# Editing an antibody against a Mucilaginibacter helix-turn-helix protein

The target is a helix-turn-helix domain-containing protein from Mucilaginibacter.

Target sequence: MYMLPLSYFFEMAECDPRISVTHVGLYAAIIYYWHRLDCPGSFRVFAKELMKLAKISSCTTYHKCIRDLNAYGYLNYEPSFDRKVGSLIIFTSINHNQRNE

Starting antibody Fv, numbered sequentially along each chain: VH: EVQLQESGPSLVKPSQTLSLTCSVTGDSITNKAWSWIRKFPGNKLEYMGYISFSGSTYYHPSLKSRISITRDTSKNQYYLQLNSVTTEDTATYYCASGTGRVWGAGTTVTVSS VL: DIVLTQSPATLSVTPGDSVSLSCRASQSVEYYLHWYQQKSHESPRLLIKYASTLESGIPSRFSGSGSGTDFTLSINSVETEDFGMYFCQQIYLYPFTFGGGTKLEIK

Predicted structure:
Amino acid sequence: MYMLPLSYFFEMAECDPRISVTHVGLYAAIIYYWHRLDCPGSFRVFAKELMKLAKISSCTTYHKCIRDLNAYGYLNYEPSFDRKVGSLIIFTSINHNQRNE
Amino acid sequence: EVQLQESGPSLVKPSQTLSLTCSVTGDSITNKAWSWIRKFPGNKLEYMGYISFSGSTYYHPSLKSRISITRDTSKNQYYLQLNSVTTEDTATYYCASGTGRVWGAGTTVTVSS
Amino acid sequence: DIVLTQSPATLSVTPGDSVSLSCRASQSVEYYLHWYQQKSHESPRLLIKYASTLESGIPSRFSGSGSGTDFTLSINSVETEDFGMYFCQQIYLYPFTFGGGTKLEIK
Repeated sequence: MYMLPLSYFFEMAECDPRISVTHVGLYAAIIYYWHRLDCPGSFRVFAKELMKLAKISSCTTYHKCIRDLNAYGYLNYEPSFDRKVGSLIIFTSINHNQRNE
Repeated sequence: EVQLQESGPSLVKPSQTLSLTCSVTGDSITNKAWSWIRKFPGNKLEYMGYISFSGSTYYHPSLKSRISITRDTSKNQYYLQLNSVTTEDTATYYCASGTGRVWGAGTTVTVSS
Repeated sequence: DIVLTQSPATLSVTPGDSVSLSCRASQSVEYYLHWYQQKSHESPRLLIKYASTLESGIPSRFSGSGSGTDFTLSINSVETEDFGMYFCQQIYLYPFTFGGGTKLEIK
């Protein structure tokens, strides 16, 4: 079960020239965090936790990368305007296939 | 196997702080997220919040002004503090792993004068 | 917040009956729904994860089905140890929420 999100990610990313090693690294960090919360459809997380896991030192790089993953359809990302709450990451579009198969 | 045990007072006066301890055996609290869940009279369950494997905390929006979840990794324990309690905070309090994969035995806390 | 509505509130049955418990979500939770059992004076126990996956150690008489907004927990041939409360939980959208429960009681 823990391998399905990565398998799905690479199936989509294989032919997507927009995906860089930084996107792959951030996605992997998000999967690691998600697994440690028992694989919910969504969760709250602070950018600094993901940046530490993904080895991203620049907030500019992180925010571009997470917005890219959202815009390209690899996850849904809702930034938080409350510094005490953390941003919302929603994995459901990756783990859900509306295909009838 | 992972086991969780709650401890703390069974009676708390209104306006005081409710403080509970969860003792975890069978895993390190740095390996997973850990949560507090409560069950009110009438069987309504509420997911109060969690502490991540790295120690960051995430609270239910309705509680964030009153709730604090902390941990002590050397004791393999994590804690709930709920400030300014009222009779509406009377509930059975559970510690749990993640979203609720494994639950503690629960401790009933009554808020009464 | 996603509201989960469980029905019926109480289900009275005789051991040996087969039963179904309903959980309906106010919006799609896809398959991100768990079922729990709580017997009197015990903590909740995870029965079914992700709508239909049986948790390790849970008897095969329990099964789950559904996706989206409508979910069913089925118990084939209820045993005396099965009486108690049953809760659904969505883990689709934070904050995670629970249904109000169904009490399974002896007729």

All structures and binding outcomes here are computed predictions, not measurements.

## Step 1: heavy-chain S54D and T57F

In CDR-H2, S54 hydrogen-bonds to target E49, while T57 only grazes target F46. With both edits, predicted binding is unchanged, and the starting design remains the parent sequence.

D54 puts a negative charge near target E49, and F57 finds no lasting partner. A new salt bridge from heavy-chain R101 to target D38 may offset the repulsion.

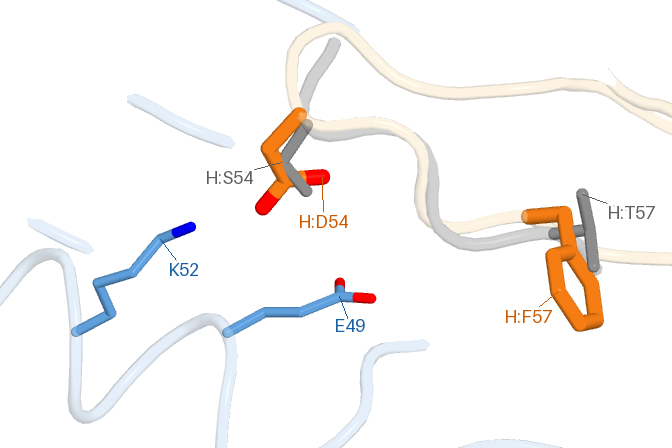
Heavy-chain S54D and T57F near target E49 and K52, with old side chains in gray, new ones in orange and target residues in blue. Throughout, dashed lines are the polar contacts of just the one model drawn; the description keeps to bonds found in a majority of the models.

## Step 2: heavy-chain S52G and light-chain L93N

Heavy-chain S52 rests against target Y33 and hydrogen-bonds to target E49. Light-chain L93, in CDR-L3, lies against target I90. The variant ranks worse and is dropped.

G52 has no side chain to maintain either contact, while N93 trades nonpolar contact for a hydrogen bond to target S42. Glycine may also loosen CDR-H2, although either edit could be responsible.

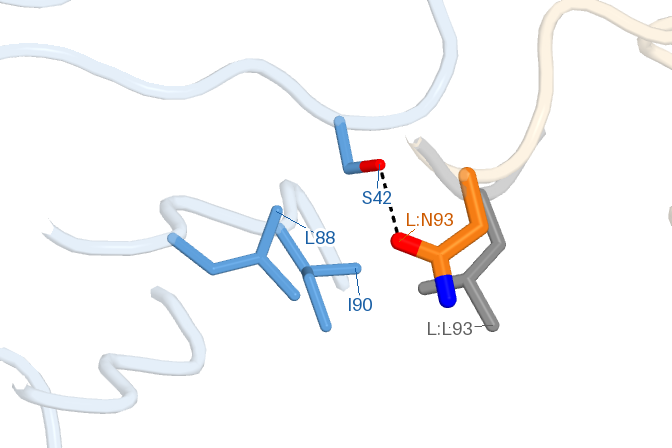
Light-chain L93N with target S42, L88 and I90.

## Step 3: heavy-chain R101H and light-chain L93G

Heavy-chain R101, in CDR-H3, brushes target D38, and light-chain L93 meets target I90. The pair ranks level with the parent sequence, which stays.

H101 remains marginal to target D38, and G93 only skims target S42. The leucine appears dispensable, which points suspicion in step 2 toward S52G.

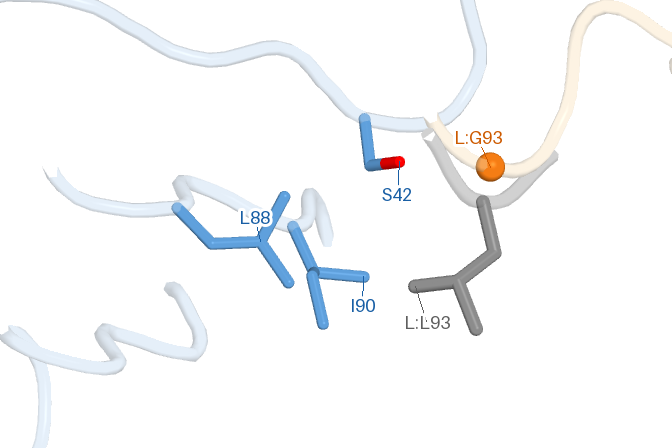
Light-chain L93G beside target S42, L88 and I90.

## Step 4: heavy-chain S52R and light-chain F96R

These edits replace the serine touching target Y33 and E49, and the CDR-L3 ring lying against target P40. The variant underperforms in silico and is discarded.

R52 reaches target Y33, L37 and the R44 backbone but does not pair with E49. R96 leaves the proline for the backbone of target S42. Two long, charged side chains probably suit this partly nonpolar surface poorly.

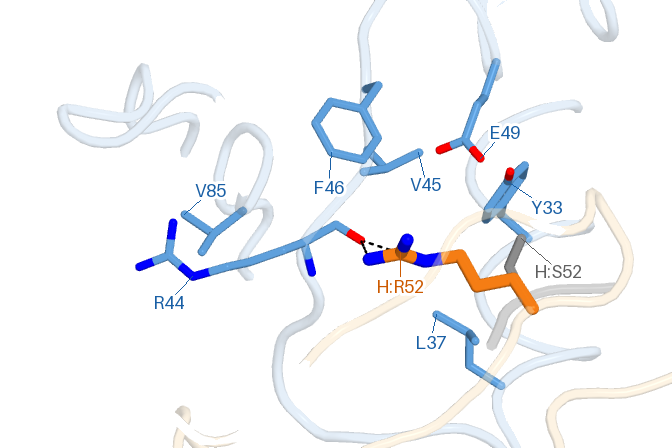
Heavy-chain S52R among target Y33, L37, R44, F46 and E49.

## Step 5: heavy-chain F53R and light-chain Y92I

Heavy-chain F53 nestles against target Y32, Y33, R36 and L53. Light-chain Y92 hydrogen-bonds to target S42 through its backbone. Predicted binding is unchanged, so neither edit is kept.

R53 retains contact with target Y32 and R36, perhaps through its aliphatic stem. I92 preserves the backbone bonds, which need no particular side chain, and adds contact with target T92.

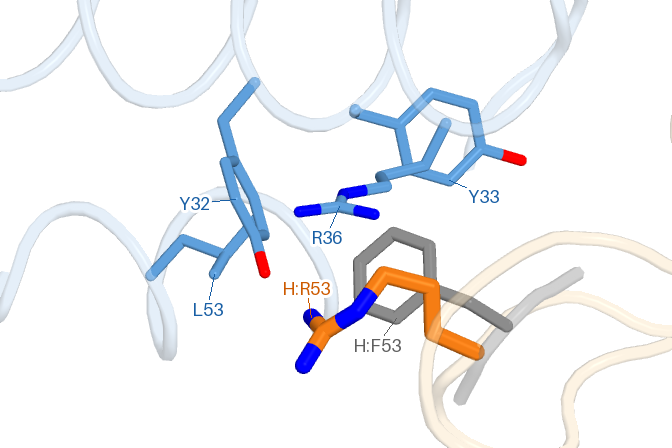
Heavy-chain F53R with target Y32, Y33, R36 and L53.

## Step 6: light-chain Y32F and Y94K

Y32, in CDR-L1, covers target P40 and G41. Y94 leans on target R44 and bonds through its backbone to target S42. The variant ranks far worse and is set aside.

The complex cannot be placed reliably, so there are no new contacts to interpret. Lysine near target R44 could be repelled, but the loss of the hydroxyl at light-chain 32 may also matter.

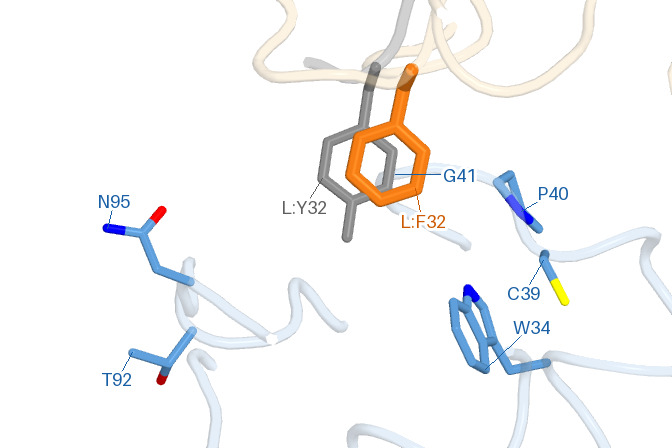
Light-chain Y32F near target W34, C39, P40 and G41.

## Step 7: heavy-chain S56R and Y58F

S56 touches target F46 and hydrogen-bonds to target E49. Y58 spans target R44, V45 and F46, bonding to E49 and the F46 backbone. The result is a tie in silico, and the parent sequence stands.

R56 lies along target F46 and E49 without forming a salt bridge. F58 keeps ring contact with target R44 and F46 but loses the hydrogen bonds. New interactions from heavy-chain T99 and R101 to target D38 may compensate.

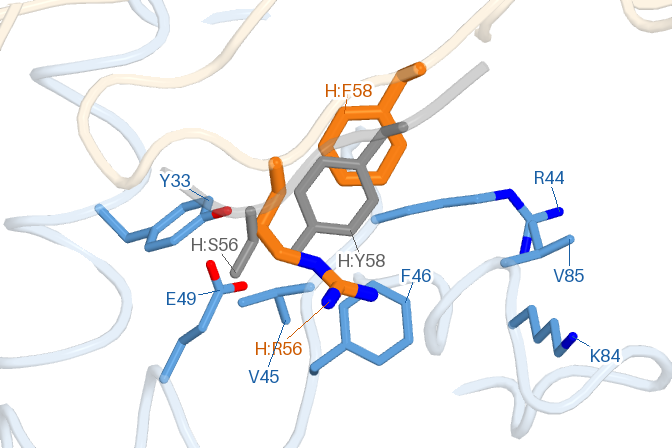
Heavy-chain S56R and Y58F around target R44, V45, F46 and E49.

## Step 8: heavy-chain A33L and R101T

A33, in CDR-H1, makes a backbone-to-backbone hydrogen bond with target R36 and touches target L37. R101 sits at the fringe of target D38. The ranking holds steady, and the edits are not retained.

L33 preserves the backbone bond and extends to target Y33, while T101 hydrogen-bonds to target D38. There seems to be room for leucine against this helix, although the added contacts bring no net gain.

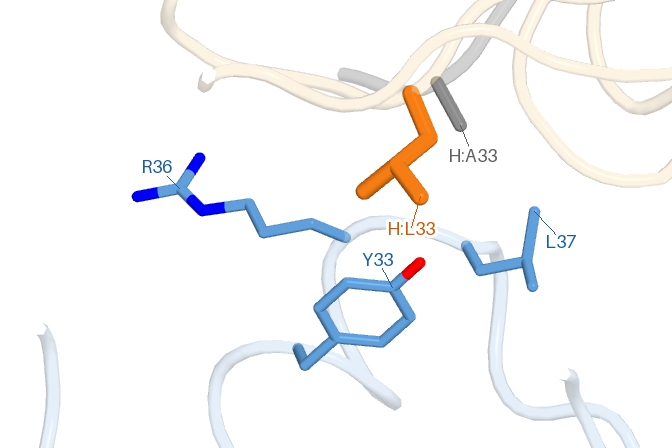
Heavy-chain A33L against target Y33, R36 and L37.

## Step 9: heavy-chain S54T and light-chain Y92F

Heavy-chain S54 bonds to target E49, and the backbone of light-chain Y92 bonds to target S42. This variant outperforms the parent sequence in silico and takes its place.

T54 keeps the hydrogen bond and also presses against target E49, plausibly thanks to its extra methyl group. F92 keeps its backbone bonds. Either edit may contribute. Heavy-chain S52 loses its contacts here, so their loss alone is unlikely to explain steps 2 and 4.

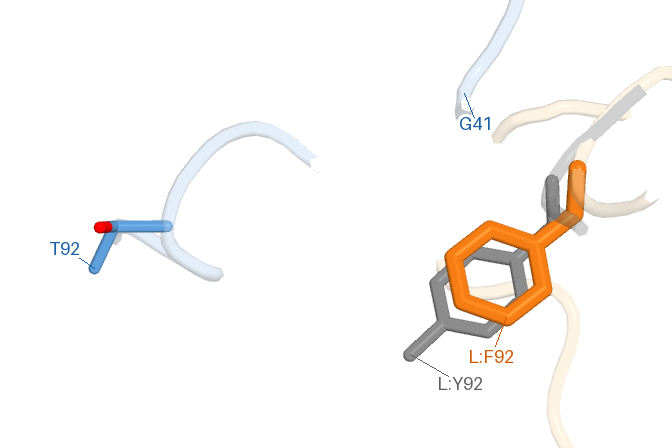
Light-chain Y92F with target G41 and T92.

## Step 10: light-chain Y31E and L93F

In the new parent sequence, Y31 rests on target Y2, and L93 only skirts target S42 and I90. Predicted binding is unchanged, and the pair is left behind.

E31 hydrogen-bonds to target S93, and F93 settles against target L88. These positions seem able to exchange one peripheral contact for another at little cost.

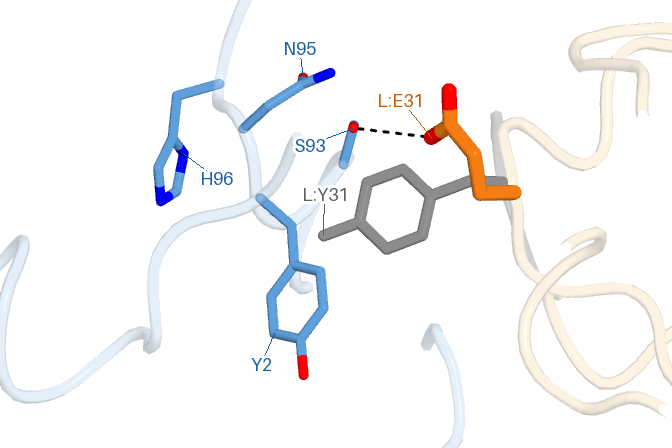
Light-chain Y31E near target Y2, S93, N95 and H96.

## Step 11: heavy-chain S56M and light-chain Y50I

Heavy-chain S56 hydrogen-bonds to target E49. Light-chain Y50, in CDR-L2, bonds to the backbone of target D38 and C39. Predicted binding is reduced, and the parent sequence is retained.

M56 lies against target F46 and E49, while I50 touches target Y2. Isoleucine has no hydroxyl to hold the target loop's backbone. That is the likelier cost, since position 56 accepted a long side chain in step 7.

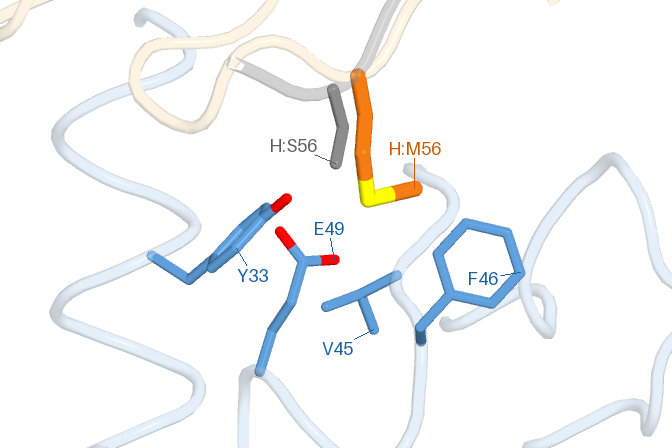
Heavy-chain S56M with target Y33, V45, F46 and E49.

## Step 12: heavy-chain S56Q and G98Y

S56 bonds to target E49, and G98, in CDR-H3, sits just within reach of target L37 and D38. The variant underperforms by a wide margin in silico and is rejected.

Q56 contacts target F46 and E49, much as arginine and methionine did. Y98 pushes against target L37 and P40, and heavy-chain A33 loses both its backbone bond to target R36 and its contact with L37. The large ring probably wedges the helix away from CDR-H1.

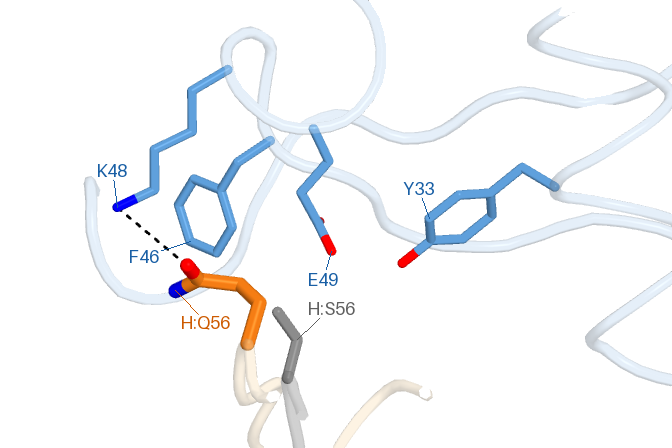
Heavy-chain S56Q beside target Y33, F46, K48 and E49.

## Step 13: light-chain Y32W and Y94G

Y32 covers target P40 and G41, while Y94 now makes only slight contact with target S42. Predicted binding is improved, and both edits enter the parent sequence.

The broader ring of W32 holds target P40 and G41 and reaches target W34. G94 remains marginal, and heavy-chain R101 gains a salt bridge to target D38. Fuller coverage of the proline-glycine loop is a plausible reason, though glycine may also ease the fit. Tyrosine at 94 is evidently not required, so its removal alone is unlikely to explain step 6.

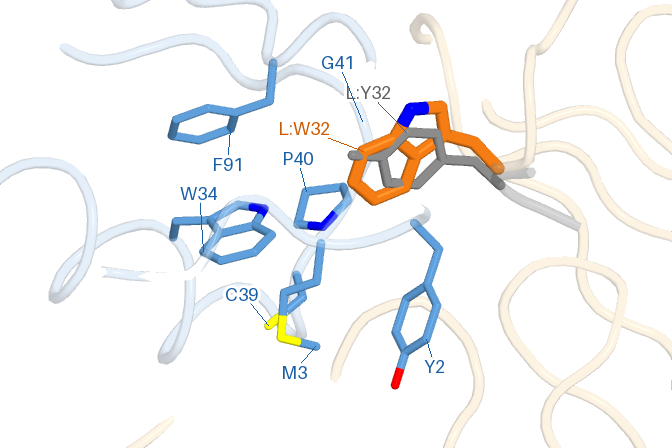
Light-chain Y32W near target W34, C39, P40 and G41.

## Step 14: heavy-chain K32E and A33Y

K32 grazes target R36, and A33 holds the R36 backbone while touching target L37. The pair ranks far worse and is not adopted.

No dependable binding arrangement emerges. Glutamate would seem to complement target R36, so a more likely problem is that tyrosine exceeds the space that accommodated leucine. The two effects are not separated.

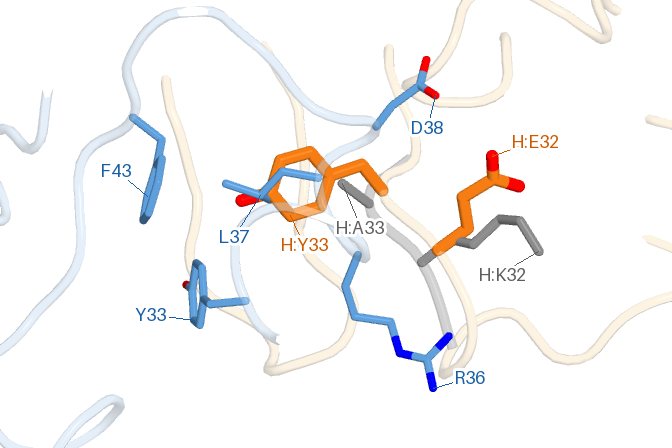
Heavy-chain K32E and A33Y laid onto the earlier design's pose, with target Y33, R36, L37 and D38.

## Step 15: heavy-chain N31D and S97N

N31 lightly contacts target R36, and S97 does the same with target D38. The variant neither gains nor loses in silico, leaving the parent sequence in place.

D31 bonds to target R36 through its own backbone, with no salt bridge, and N97 stays marginal. Placing an opposite charge nearby does not guarantee an ion pair.

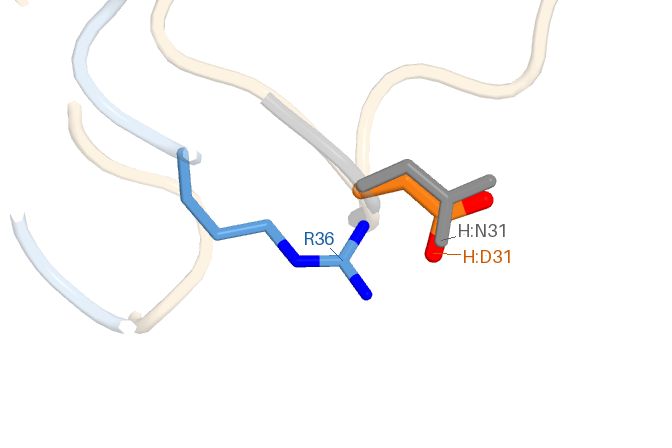
Heavy-chain N31D next to target R36.

## Step 16: heavy-chain F53L and S56F

F53 lies against target Y32, Y33 and R36, and S56 hydrogen-bonds to target E49. The variant ranks better and becomes the parent sequence.

L53 keeps the same partners with a smaller side chain. F56 gives up the hydrogen bond and spreads over target F46, K48 and E49, while heavy-chain S52 regains target Y33 and E49. A flat ring may cover this patch better than the flexible side chains tried earlier, although F53L could share the credit.

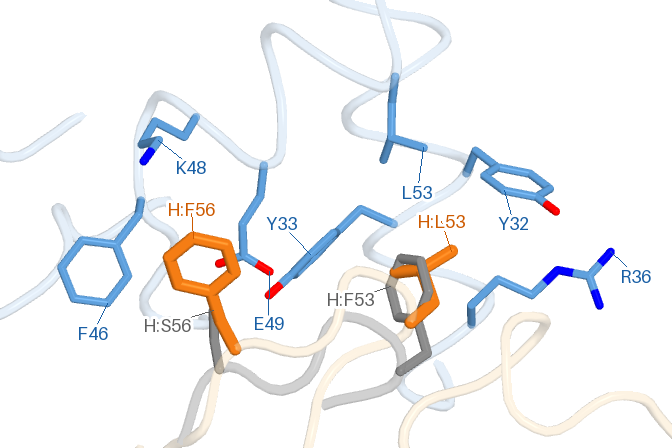
Heavy-chain F53L and S56F with target Y32, Y33, R36, F46, K48 and E49.

## Step 17: heavy-chain Y58W and R101Y

Y58 spans target R44, V45 and F46 and bonds to E49 and the F46 backbone. R101 rests against target D38. Predicted binding is reduced, so the edits are dropped.

W58 retains only target R44, whereas Y101 still meets target D38. Phenylalanine at 58 also lacked the hydrogen bonds but kept target F46 without a net penalty, which suggests that tryptophan's shape is the difficulty.

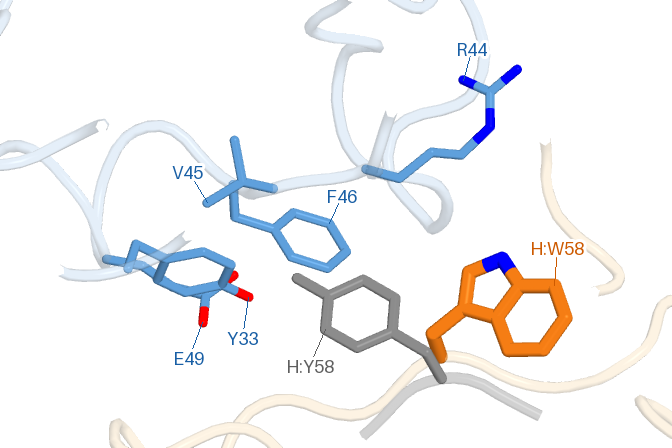
Heavy-chain Y58W among target Y33, R44, V45, F46 and E49.

## Step 18: heavy-chain A33Q and S97D

A33 engages the target R36 backbone and L37, while S97 lies at the edge of target D38. The variant ranks far worse and is not carried forward.

Q33 keeps both contacts, but D97 has no stable partner, the binding pose shifts, and heavy-chain Y50 loses target L37. Since neutral asparagine was tolerated at 97, repulsion from target D38 is a reasonable suspect. A polar glutamine against target L37 may add to the cost.

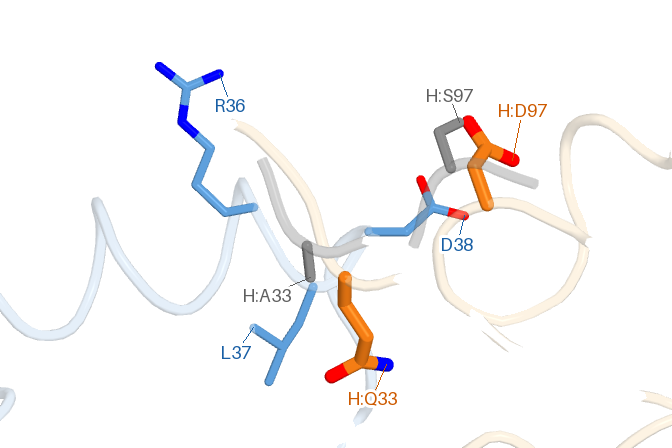
Heavy-chain A33Q and S97D near target R36, L37 and D38.

## The resulting design and what the target wants

The best design is the parent sequence from step 16. It carries heavy-chain F53L, S54T and S56F, and light-chain Y32W, Y92F and Y94G. It ranks far better than the start, and its interface is predicted with confidence.

Final sequence: VH: EVQLQESGPSLVKPSQTLSLTCSVTGDSITNKAWSWIRKFPGNKLEYMGYISLTGFTYYHPSLKSRISITRDTSKNQYYLQLNSVTTEDTATYYCASGTGRVWGAGTTVTVSS VL: DIVLTQSPATLSVTPGDSVSLSCRASQSVEYWLHWYQQKSHESPRLLIKYASTLESGIPSRFSGSGSGTDFTLSINSVETEDFGMYFCQQIFLGPFTFGGGTKLEIK

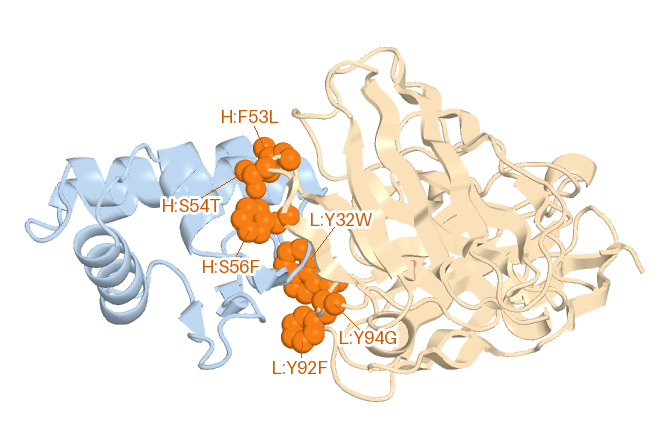
The whole final complex, with the target in pale blue, the binder in pale orange and side chains that differ from the start as orange spheres.

Every step changed two residues, so preferences at single positions are inferences.

On the heavy chain, the predictions favor close, mostly uncharged contact with the target's helices. Alanine at 33, or a modest nonpolar residue such as leucine, preserves the backbone bond to target R36, and glycine at 98 leaves room for it. In CDR-H2, the small hydroxyl side chains of S52 and T54 bond to target E49. Leucine at 53 fits against target Y32, Y33 and R36, while phenylalanine at 56 and tyrosine at 58 cover the patch around target F46.

On the light chain, the predictions favor enclosing target P40 with W32, I91 and F96, and keeping the Y50 hydroxyl for the backbone of target D38 and C39. The backbones of light-chain 91 and 92 pair with target G41 and S42. Light-chain 31 and 93 and heavy-chain 101 appear more permissive.

The predictions argue against large rings at heavy-chain 33 and 98, tryptophan at heavy-chain 58, and glycine or arginine at heavy-chain 52. They also discourage glutamine at heavy-chain 33 combined with an acid at 97, and positive charges at light-chain 94 and 96.